Reshaping a nanobody against an NAD(P)H-dependent oxidoreductase

The surface covered by this nanobody was a largely helical patch on an NAD(P)H-dependent oxidoreductase from Bacillota. Two stretches far apart in the target's sequence formed it, mixing hydrophobic side chains with polar and acidic ones. Nothing was measured in a lab: every structure and outcome was a computed prediction.

Target sequence: MNITILYPHKRKTKSSTYGIAQMVLDRLLSGGTLHEFYLPQDMPHVCAGCYACMNGREDKCGGHEYMQKLIAAIDDSELIVFCAPTYVYHIPGQVKTLLDHFAYRWLVHRPDLSLMCKQALIITTAAGGGMKSTVRDLRDSMNYWGIGRTHVITQAVWGYDWSSLPENFMHKIEQKVEKTVSAIQKNAGNVTPCAKVKGLFYMYRLFHKKRKMNPADDEYWYEKGYVSGKPWKRGR

Starting nanobody: QLQLVESGGGLVQAGGSMRLSCAASRNLGIYAAGWHRQAPGKQRELVAKIQRGKADYADSVKGRFTISRDNTKNTVYLQMNSLKVEDTAVYYCAAIFYYDFKEYWGQGTQVTVSS

The predicted pose of the binder on its target:
Amino acid sequence: MNITILYPHKRKTKSSTYGIAQMVLDRLLSGGTLHEFYLPQDMPHVCAGCYACMNGREDKCGGHEYMQKLIAAIDDSELIVFCAPTYVYHIPGQVKTLLDHFAYRWLVHRPDLSLMCKQALIITTAAGGGMKSTVRDLRDSMNYWGIGRTHVITQAVWGYDWSSLPENFMHKIEQKVEKTVSAIQKNAGNVTPCAKVKGLFYMYRLFHKKRKMNPADDEYWYEKGYVSGKPWKRGR
Amino acid sequence: QLQLVESGGGLVQAGGSMRLSCAASRNLGIYAAGWHRQAPGKQRELVAKIQRGKADYADSVKGRFTISRDNTKNTVYLQMNSLKVEDTAVYYCAAIFYYDFKEYWGQGTQVTVSS
């Protein structure tokens, strides 16, 4: 399958989220196209709250060129992978910076509902705790982007570097990876949105159809034909 | 210590087939693997590699050789068909493992193609 992956840094083989991600890619890529992004380098622009993208002028954002590459990669992909180690109980700052640029693509605004046929994977590690908060940070974004299915791998690594992990611990990680890969493969080619994403979709569709939201966003939903039918069944 | 052990080399007539195997001594999960060869008096060259489910080949062997991997057996294979005298070389297995992301090399196996 085609995959977009976002790394929180370039430390690669010293990173446990990188190591887990490579196990996933080995099992899922199968000759597909891999789009690799390294943060912050591939989204260096920090949102200053200028509101241009909320008013349909995302072309004026300082991060626009970077967003075009990310969106093209996501559009080509069936799976979007986030490598997000837990930093100070939450996602890394460079990951949050990326998520801020997607604000105008939330269901409340101008989403791309082709994402309802796509999957996401959140990979997070921590010395001991805080992974729940990291998962919530990313899962909230995936739900509001309209991603059909979101999967999670959490792993406490207790201060070990990837290359210093005990062998039996490594095998347990492989078992988690295999379970998650199986779930992703079962959905491949026929993704249906989970109940949470469907619920959000129908709620915001009602609001946009009744023109209760930002007028430009309401018009976008009409223009795209999102106010009727089921986006995850289009072209099926 | 982790070791790679090649097998399956030997003598074969031109036009024949041969399968090389490369087995890891420990089950550490093969991340990437490749076959290199060195003919007498020549530099070692990459013949085939496999990573993330994608195989790549040198132009000189494309269509004749096939690399594959079986992580359940910790083994990498090179199927060599339509062998030519110029394929005569020592063939080396190389692999990178998930355990440490380090590159390991086998000791090599001789392949000799006679006319």

Residues were numbered sequentially along each chain, without an antibody numbering scheme. Each trial made one or two swaps in the binding loops (CDR1, CDR2 and CDR3) of the baseline, the best design up to that point.

Trial 1 made the swap F101N in CDR3. The starting nanobody had no reliable placement on the target, so Phe101 had no assignable contacts. What F101N produced was weaker predicted binding, and the baseline stood. The variant could not be placed either, leaving no structural explanation.

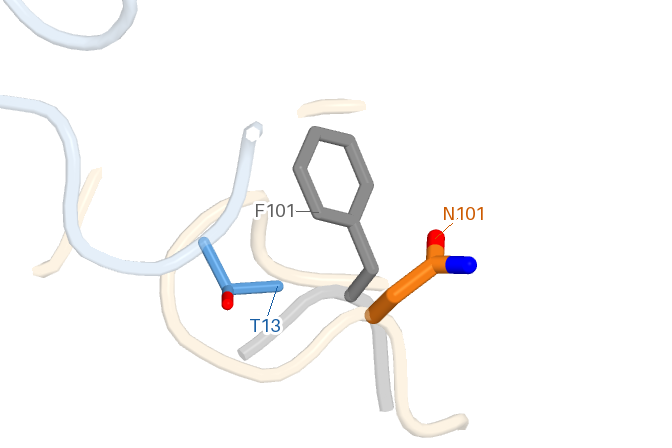
F101N near target Thr13, with the old binder laid onto the new pose and, as in all close-ups, the old side chain gray, the new one orange and target residues blue. Throughout, dashed lines are the polar contacts of just the one model drawn; the discussion ignores those that don't recur across predictions.

Trial 2 paired L28N with Y31H in CDR1, where neither old residue had defined contacts. With both in place, the nanobody was predicted to bind better, and it became the baseline. It now had a definite position, with His31 hydrogen bonded to target Asp26 and Asn28 grazing target Glu167, Met170 and Glu174. The hydrogen bond may have helped anchor it, although this trial could not separate the two swaps.

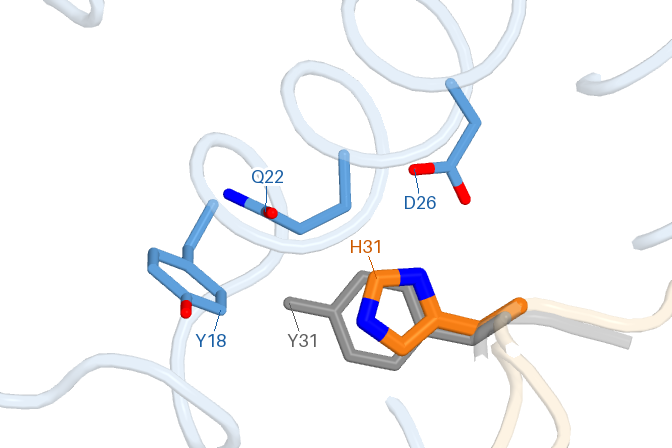
Y31H with target Tyr18, Gln22 and Asp26.

Trial 3 combined R52K and G53D in CDR2. Arg52 had hydrogen bonded to target Gln22, lain against Leu25, Asp26 and Leu29, and formed a salt bridge with Asp26, which binder Gly53 just brushed. Here the pair lowered predicted binding sharply and was dropped. No dependable pose remained. Lysine keeps arginine's charge but has fewer ways to hydrogen bond, and the new aspartate may have repelled target Asp26; either could have been responsible.

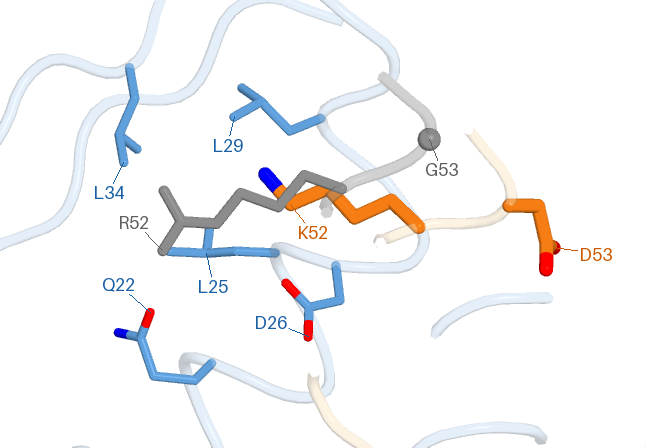
R52K and G53D with target Gln22, Leu25, Asp26, Leu29 and Leu34.

Trial 4 tested H31A, at the histidine that hydrogen bonded to target Asp26. The swap was expected to weaken the complex greatly, so His31 stayed. The nanobody lost its defined position even with Asn28 present, suggesting that the histidine mattered in its own right. Alanine's methyl group cannot supply that hydrogen bond.

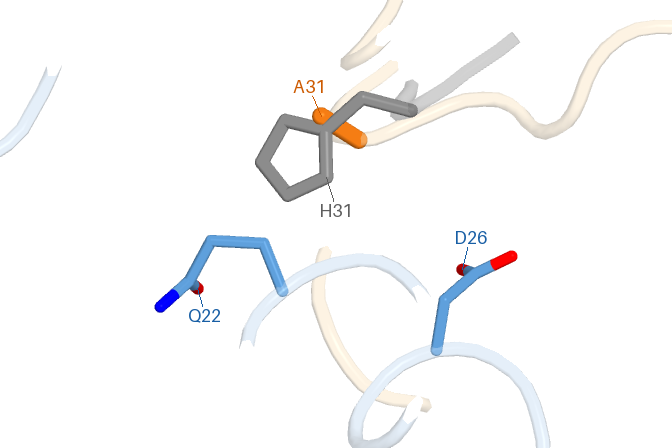
H31A with target Gln22 and Asp26.

Trial 5 introduced F101D. In the baseline, Phe101 rested against target Thr13, Tyr18, Gly19 and Gln22. As modelled, F101D was a large loss for binding and was discarded. The variant had no trustworthy placement, probably because a small, charged group that prefers water could not replace a broad ring lying against the helix.

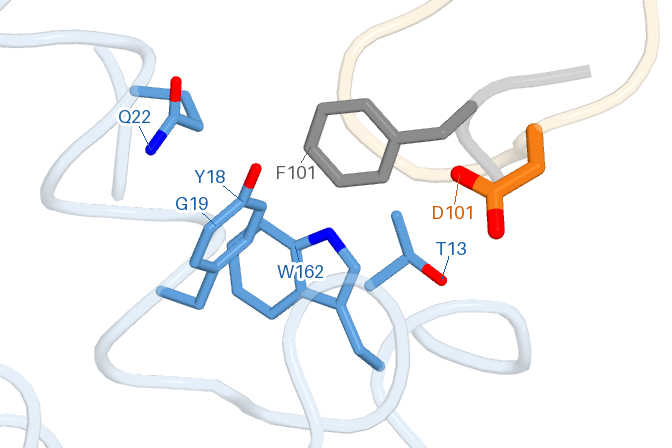
F101D laid onto the earlier design's pose, with target Thr13, Tyr18, Gly19, Gln22 and Trp162.

Trial 6 made Y98N in CDR3. Tyr98 had contacted target Gln22, Met23 and Asp26, with a hydrogen bond to Asp26 and a backbone hydrogen bond to Trp162. The result was weaker predicted binding, and the baseline was unchanged. The new contacts could not be established, but asparagine was plausibly too small and polar to cover the target's Met23.

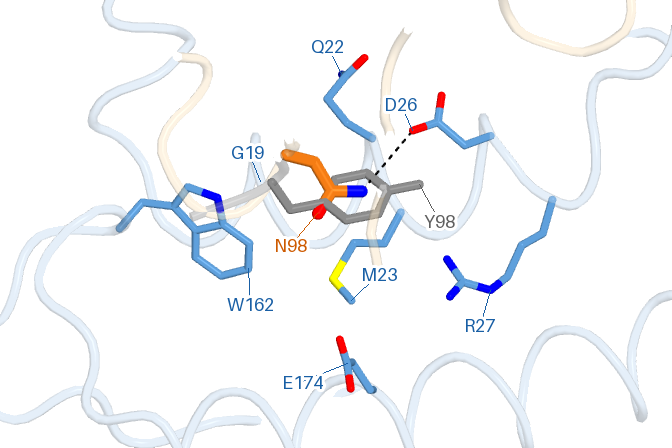
Y98N with target residues including Gln22, Met23, Asp26 and Trp162.

Trial 7 applied R52E to the arginine that formed a salt bridge with target Asp26. With glutamate there, the nanobody was predicted to bind far worse, and the swap was rejected. No clear binding position emerged. The reversed charge would have set one acid beside another, making repulsion a likely cause.

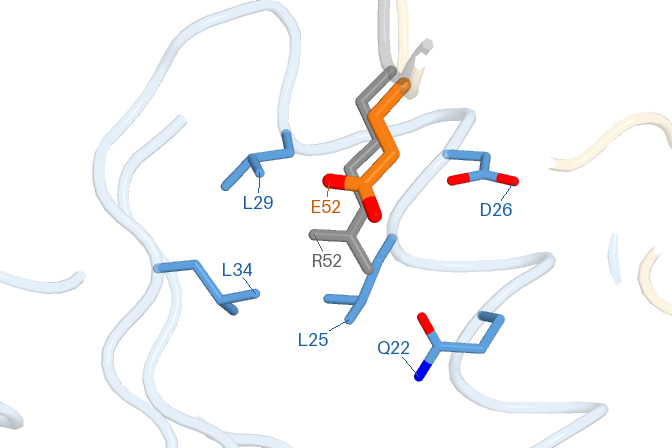
R52E laid onto the earlier design's pose, with target Gln22, Leu25, Asp26, Leu29 and Leu34.

Trial 8 joined Y98F and Y99W. Tyr98 had its hydrogen bond to target Asp26, while Tyr99 leaned on target Ser163. Together the swaps lowered computed binding steeply, and neither was kept. The pose became uncertain. Removing the hydroxyl at position 98 or adding a bulkier ring at 99 could have disturbed the loop's fit, but their effects were inseparable.

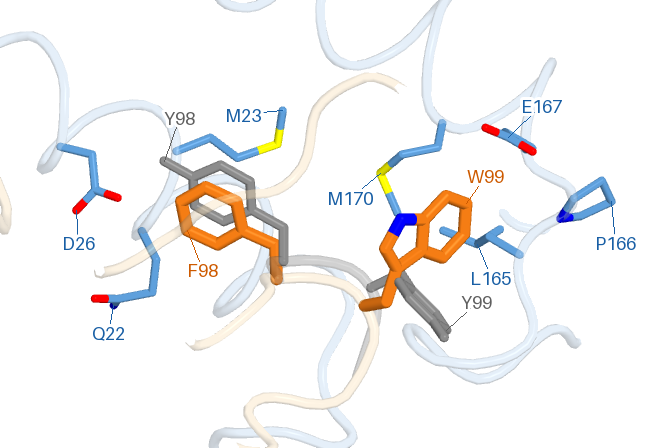
Y98F and Y99W with target residues including Gln22, Met23, Asp26, Glu167 and Met170.

Trial 9 tried R52Y, replacing the arginine that reached target Gln22, Leu25, Asp26 and Leu29. The swap was expected to strengthen the complex and entered the baseline. Tyr52 gave up the salt bridge but kept the hydrogen bond to target Gln22 and extended the packing to Gln22 and Leu34. Hydrogen bonds involving backbone atoms formed with target Asp26 and Ser30, and binder Lys54 met target Gly31. An aromatic ring apparently suited this leucine-rich patch well enough to outweigh the lost charge pair.

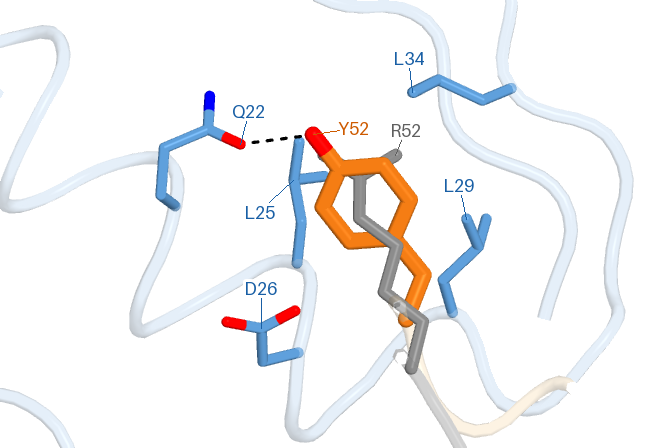
R52Y with target Gln22, Leu25, Asp26, Leu29 and Leu34.

Trial 10 made Y52F, removing only the hydroxyl from the tyrosine that spanned target Gln22 and the three leucines. By the prediction, this was a loss for binding, so Tyr52 remained. Phe52 still lay on target Leu25, Asp26 and Leu29, but lost its links to Gln22, Ser30 and Leu34. The hydroxyl probably both supplied a hydrogen bond and helped position the ring.

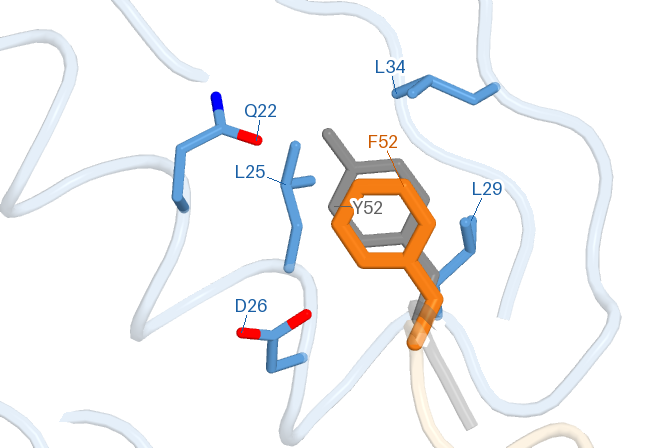
Y52F with target Gln22, Leu25, Asp26, Leu29 and Leu34.

Trial 11 tested Y98I, at the tyrosine that covered target Gln22 and Met23 and hydrogen bonded to Asp26. What Y98I produced was much tighter predicted binding, and it was carried forward. Ile98 let go of target Asp26 while keeping the packing on Gln22 and Met23 and the backbone hydrogen bond to Trp162. Binder His31 now pressed against target Asp26, and binder Tyr99 against target Met23 and Met170. In exchange, Tyr52 lost its packing on target Gln22 and its backbone bond with Asp26, and binder Lys54 left target Gly31. A compact hydrophobic residue may have given its neighbours room to settle closer.

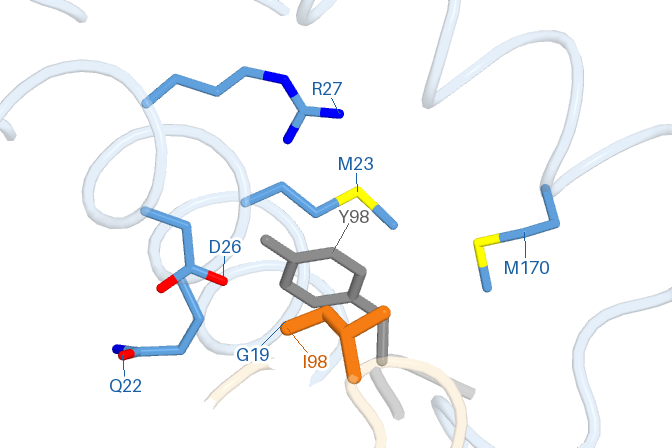
Y98I with target residues including Gln22, Met23, Asp26 and Met170.

Trial 12 combined Y52D and Y99L. Tyr52 had covered the target's leucine patch, while Tyr99 lay on target Met23, Met170 and Glu174 and hydrogen bonded to that glutamate. With both swaps, the nanobody was predicted to bind far worse, and the baseline held. Asp52 touched only target Leu34 and sat near the like charge of Glu36. Leu99 contacted target Met170 and made a backbone hydrogen bond to Trp162, but lost Met23 and Glu174. Binder His31 also released target Asp26, which instead met binder Arg69 and Ile98. Lost ring contacts and repulsion may both have driven this rearrangement.

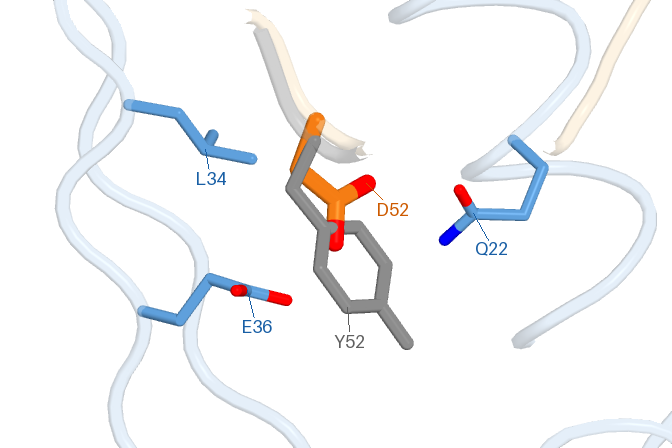
Y52D with target Gln22, Leu34 and Glu36, the old binder laid onto the new pose.

Trial 13 made Y52R. Tyr52 had hydrogen bonded to target Gln22, covered the leucines and paired backbone to backbone with Ser30 and Gly31. Here the swap lowered predicted binding and was set aside. Arg52 recovered the salt bridge to target Asp26 but lacked the Leu34 contact and the backbone pairing. As in trial 9, tyrosine's broader fit seemed to count for more than charge.

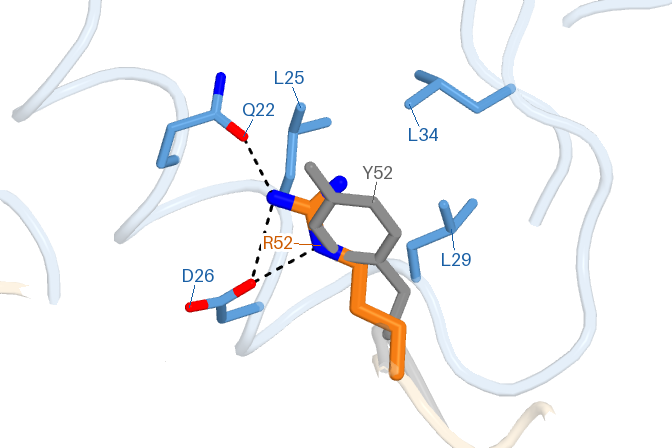
Y52R with target Gln22, Leu25, Asp26, Leu29 and Leu34.

Trial 14 tried I98L, where isoleucine touched target Gln22 and Met23 and made a backbone hydrogen bond to Trp162. The swap was expected to weaken the complex, so Ile98 stayed. Leu98 made the same contacts, which therefore did not explain the result. Isoleucine's branching closer to the backbone may have suited the loop's shape better.

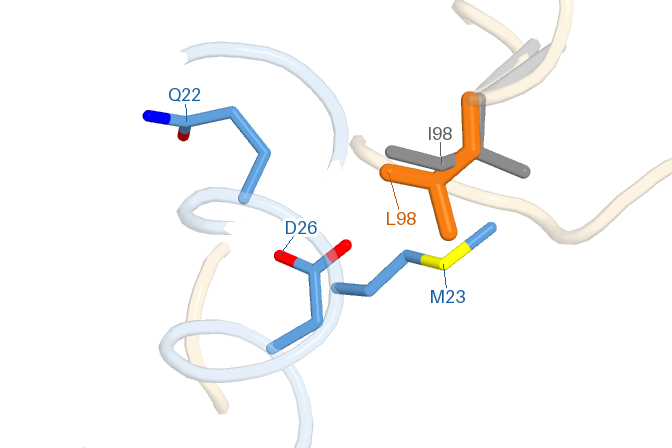
I98L with target Gln22, Met23 and Asp26.

Trial 15 introduced F101Y, adding a hydroxyl to the ring seated among target Thr13, Tyr18, Gly19, Gln22 and Trp162. As computed, this was a large loss for binding, and Phe101 was retained. Tyr101 kept only target Thr13 and Tyr18, although binder Asn28 gained contact with target Glu174. The site probably had no room or partner for the hydroxyl, consistent with the poor showing of polar asparagine and aspartate there.

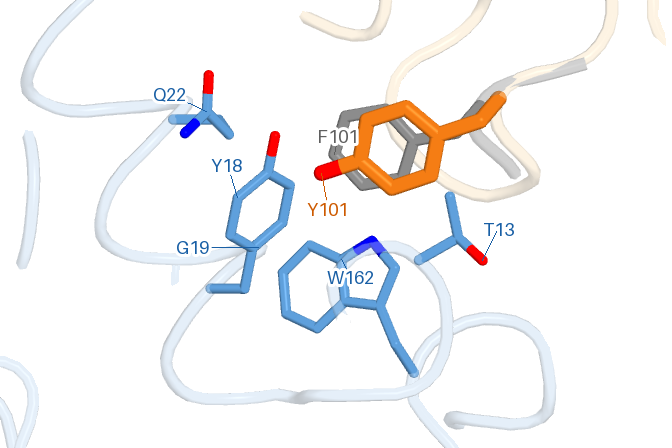
F101Y with target Thr13, Tyr18, Gly19, Gln22 and Trp162.

Trial 16 made D100H in CDR3, where the aspartate only skimmed target Ser163. The swap produced tighter predicted binding and was kept. His100 settled against target Ser163, and target Glu167 gained a salt bridge with binder Arg26, a hydrogen bond with Asn28 and packing from Tyr99. Removing a negative charge may have let both loops approach this acidic helix.

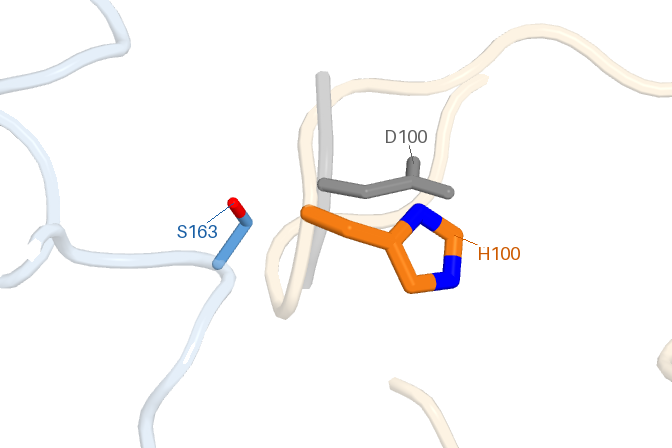
D100H with target Ser163.

The design from trial 16 was the best overall, carrying L28N, Y31H, R52Y, Y98I and D100H. It was predicted to bind far better than the starting nanobody, with a confidently modelled interface.

Final nanobody: QLQLVESGGGLVQAGGSMRLSCAASRNNGIHAAGWHRQAPGKQRELVAKIQYGKADYADSVKGRFTISRDNTKNTVYLQMNSLKVEDTAVYYCAAIFIYHFKEYWGQGTQVTVSS

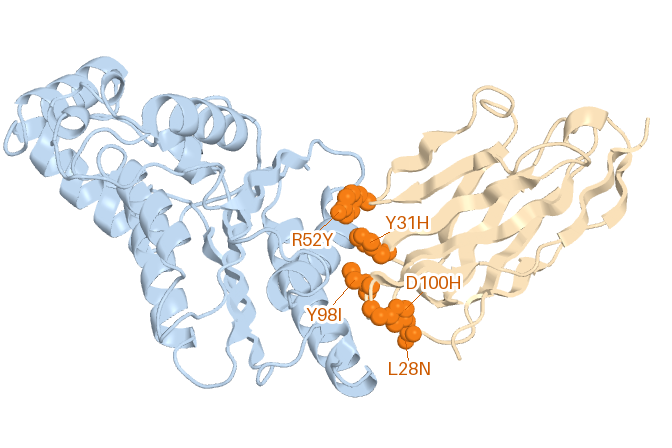
The whole final complex, with the target pale blue, the binder pale orange and side chains that differ from the start as orange spheres.

Against this target, the predictions favored closely fitted hydrophobic side chains supported by well-placed hydrogen bonds. On the binder, that meant histidine at 31 to bond with target Asp26, and tyrosine at 52 to cover the target's leucines while reaching its Gln22. In CDR3, they favored compact, branched isoleucine at 98 against target Met23 and the wholly nonpolar ring of phenylalanine at 101. Histidine was preferred to aspartate at 100. Binder Tyr99, Arg26 and Asn28 engaged the target helix bearing Glu167 and Glu174, though none was tested alone.

The predictions disfavored acids at binder positions 52, 100 and 101, alanine at 31 and asparagine at 98. Even close substitutes fell short at this surface: phenylalanine at 52, leucine at 98 and especially tyrosine at 101.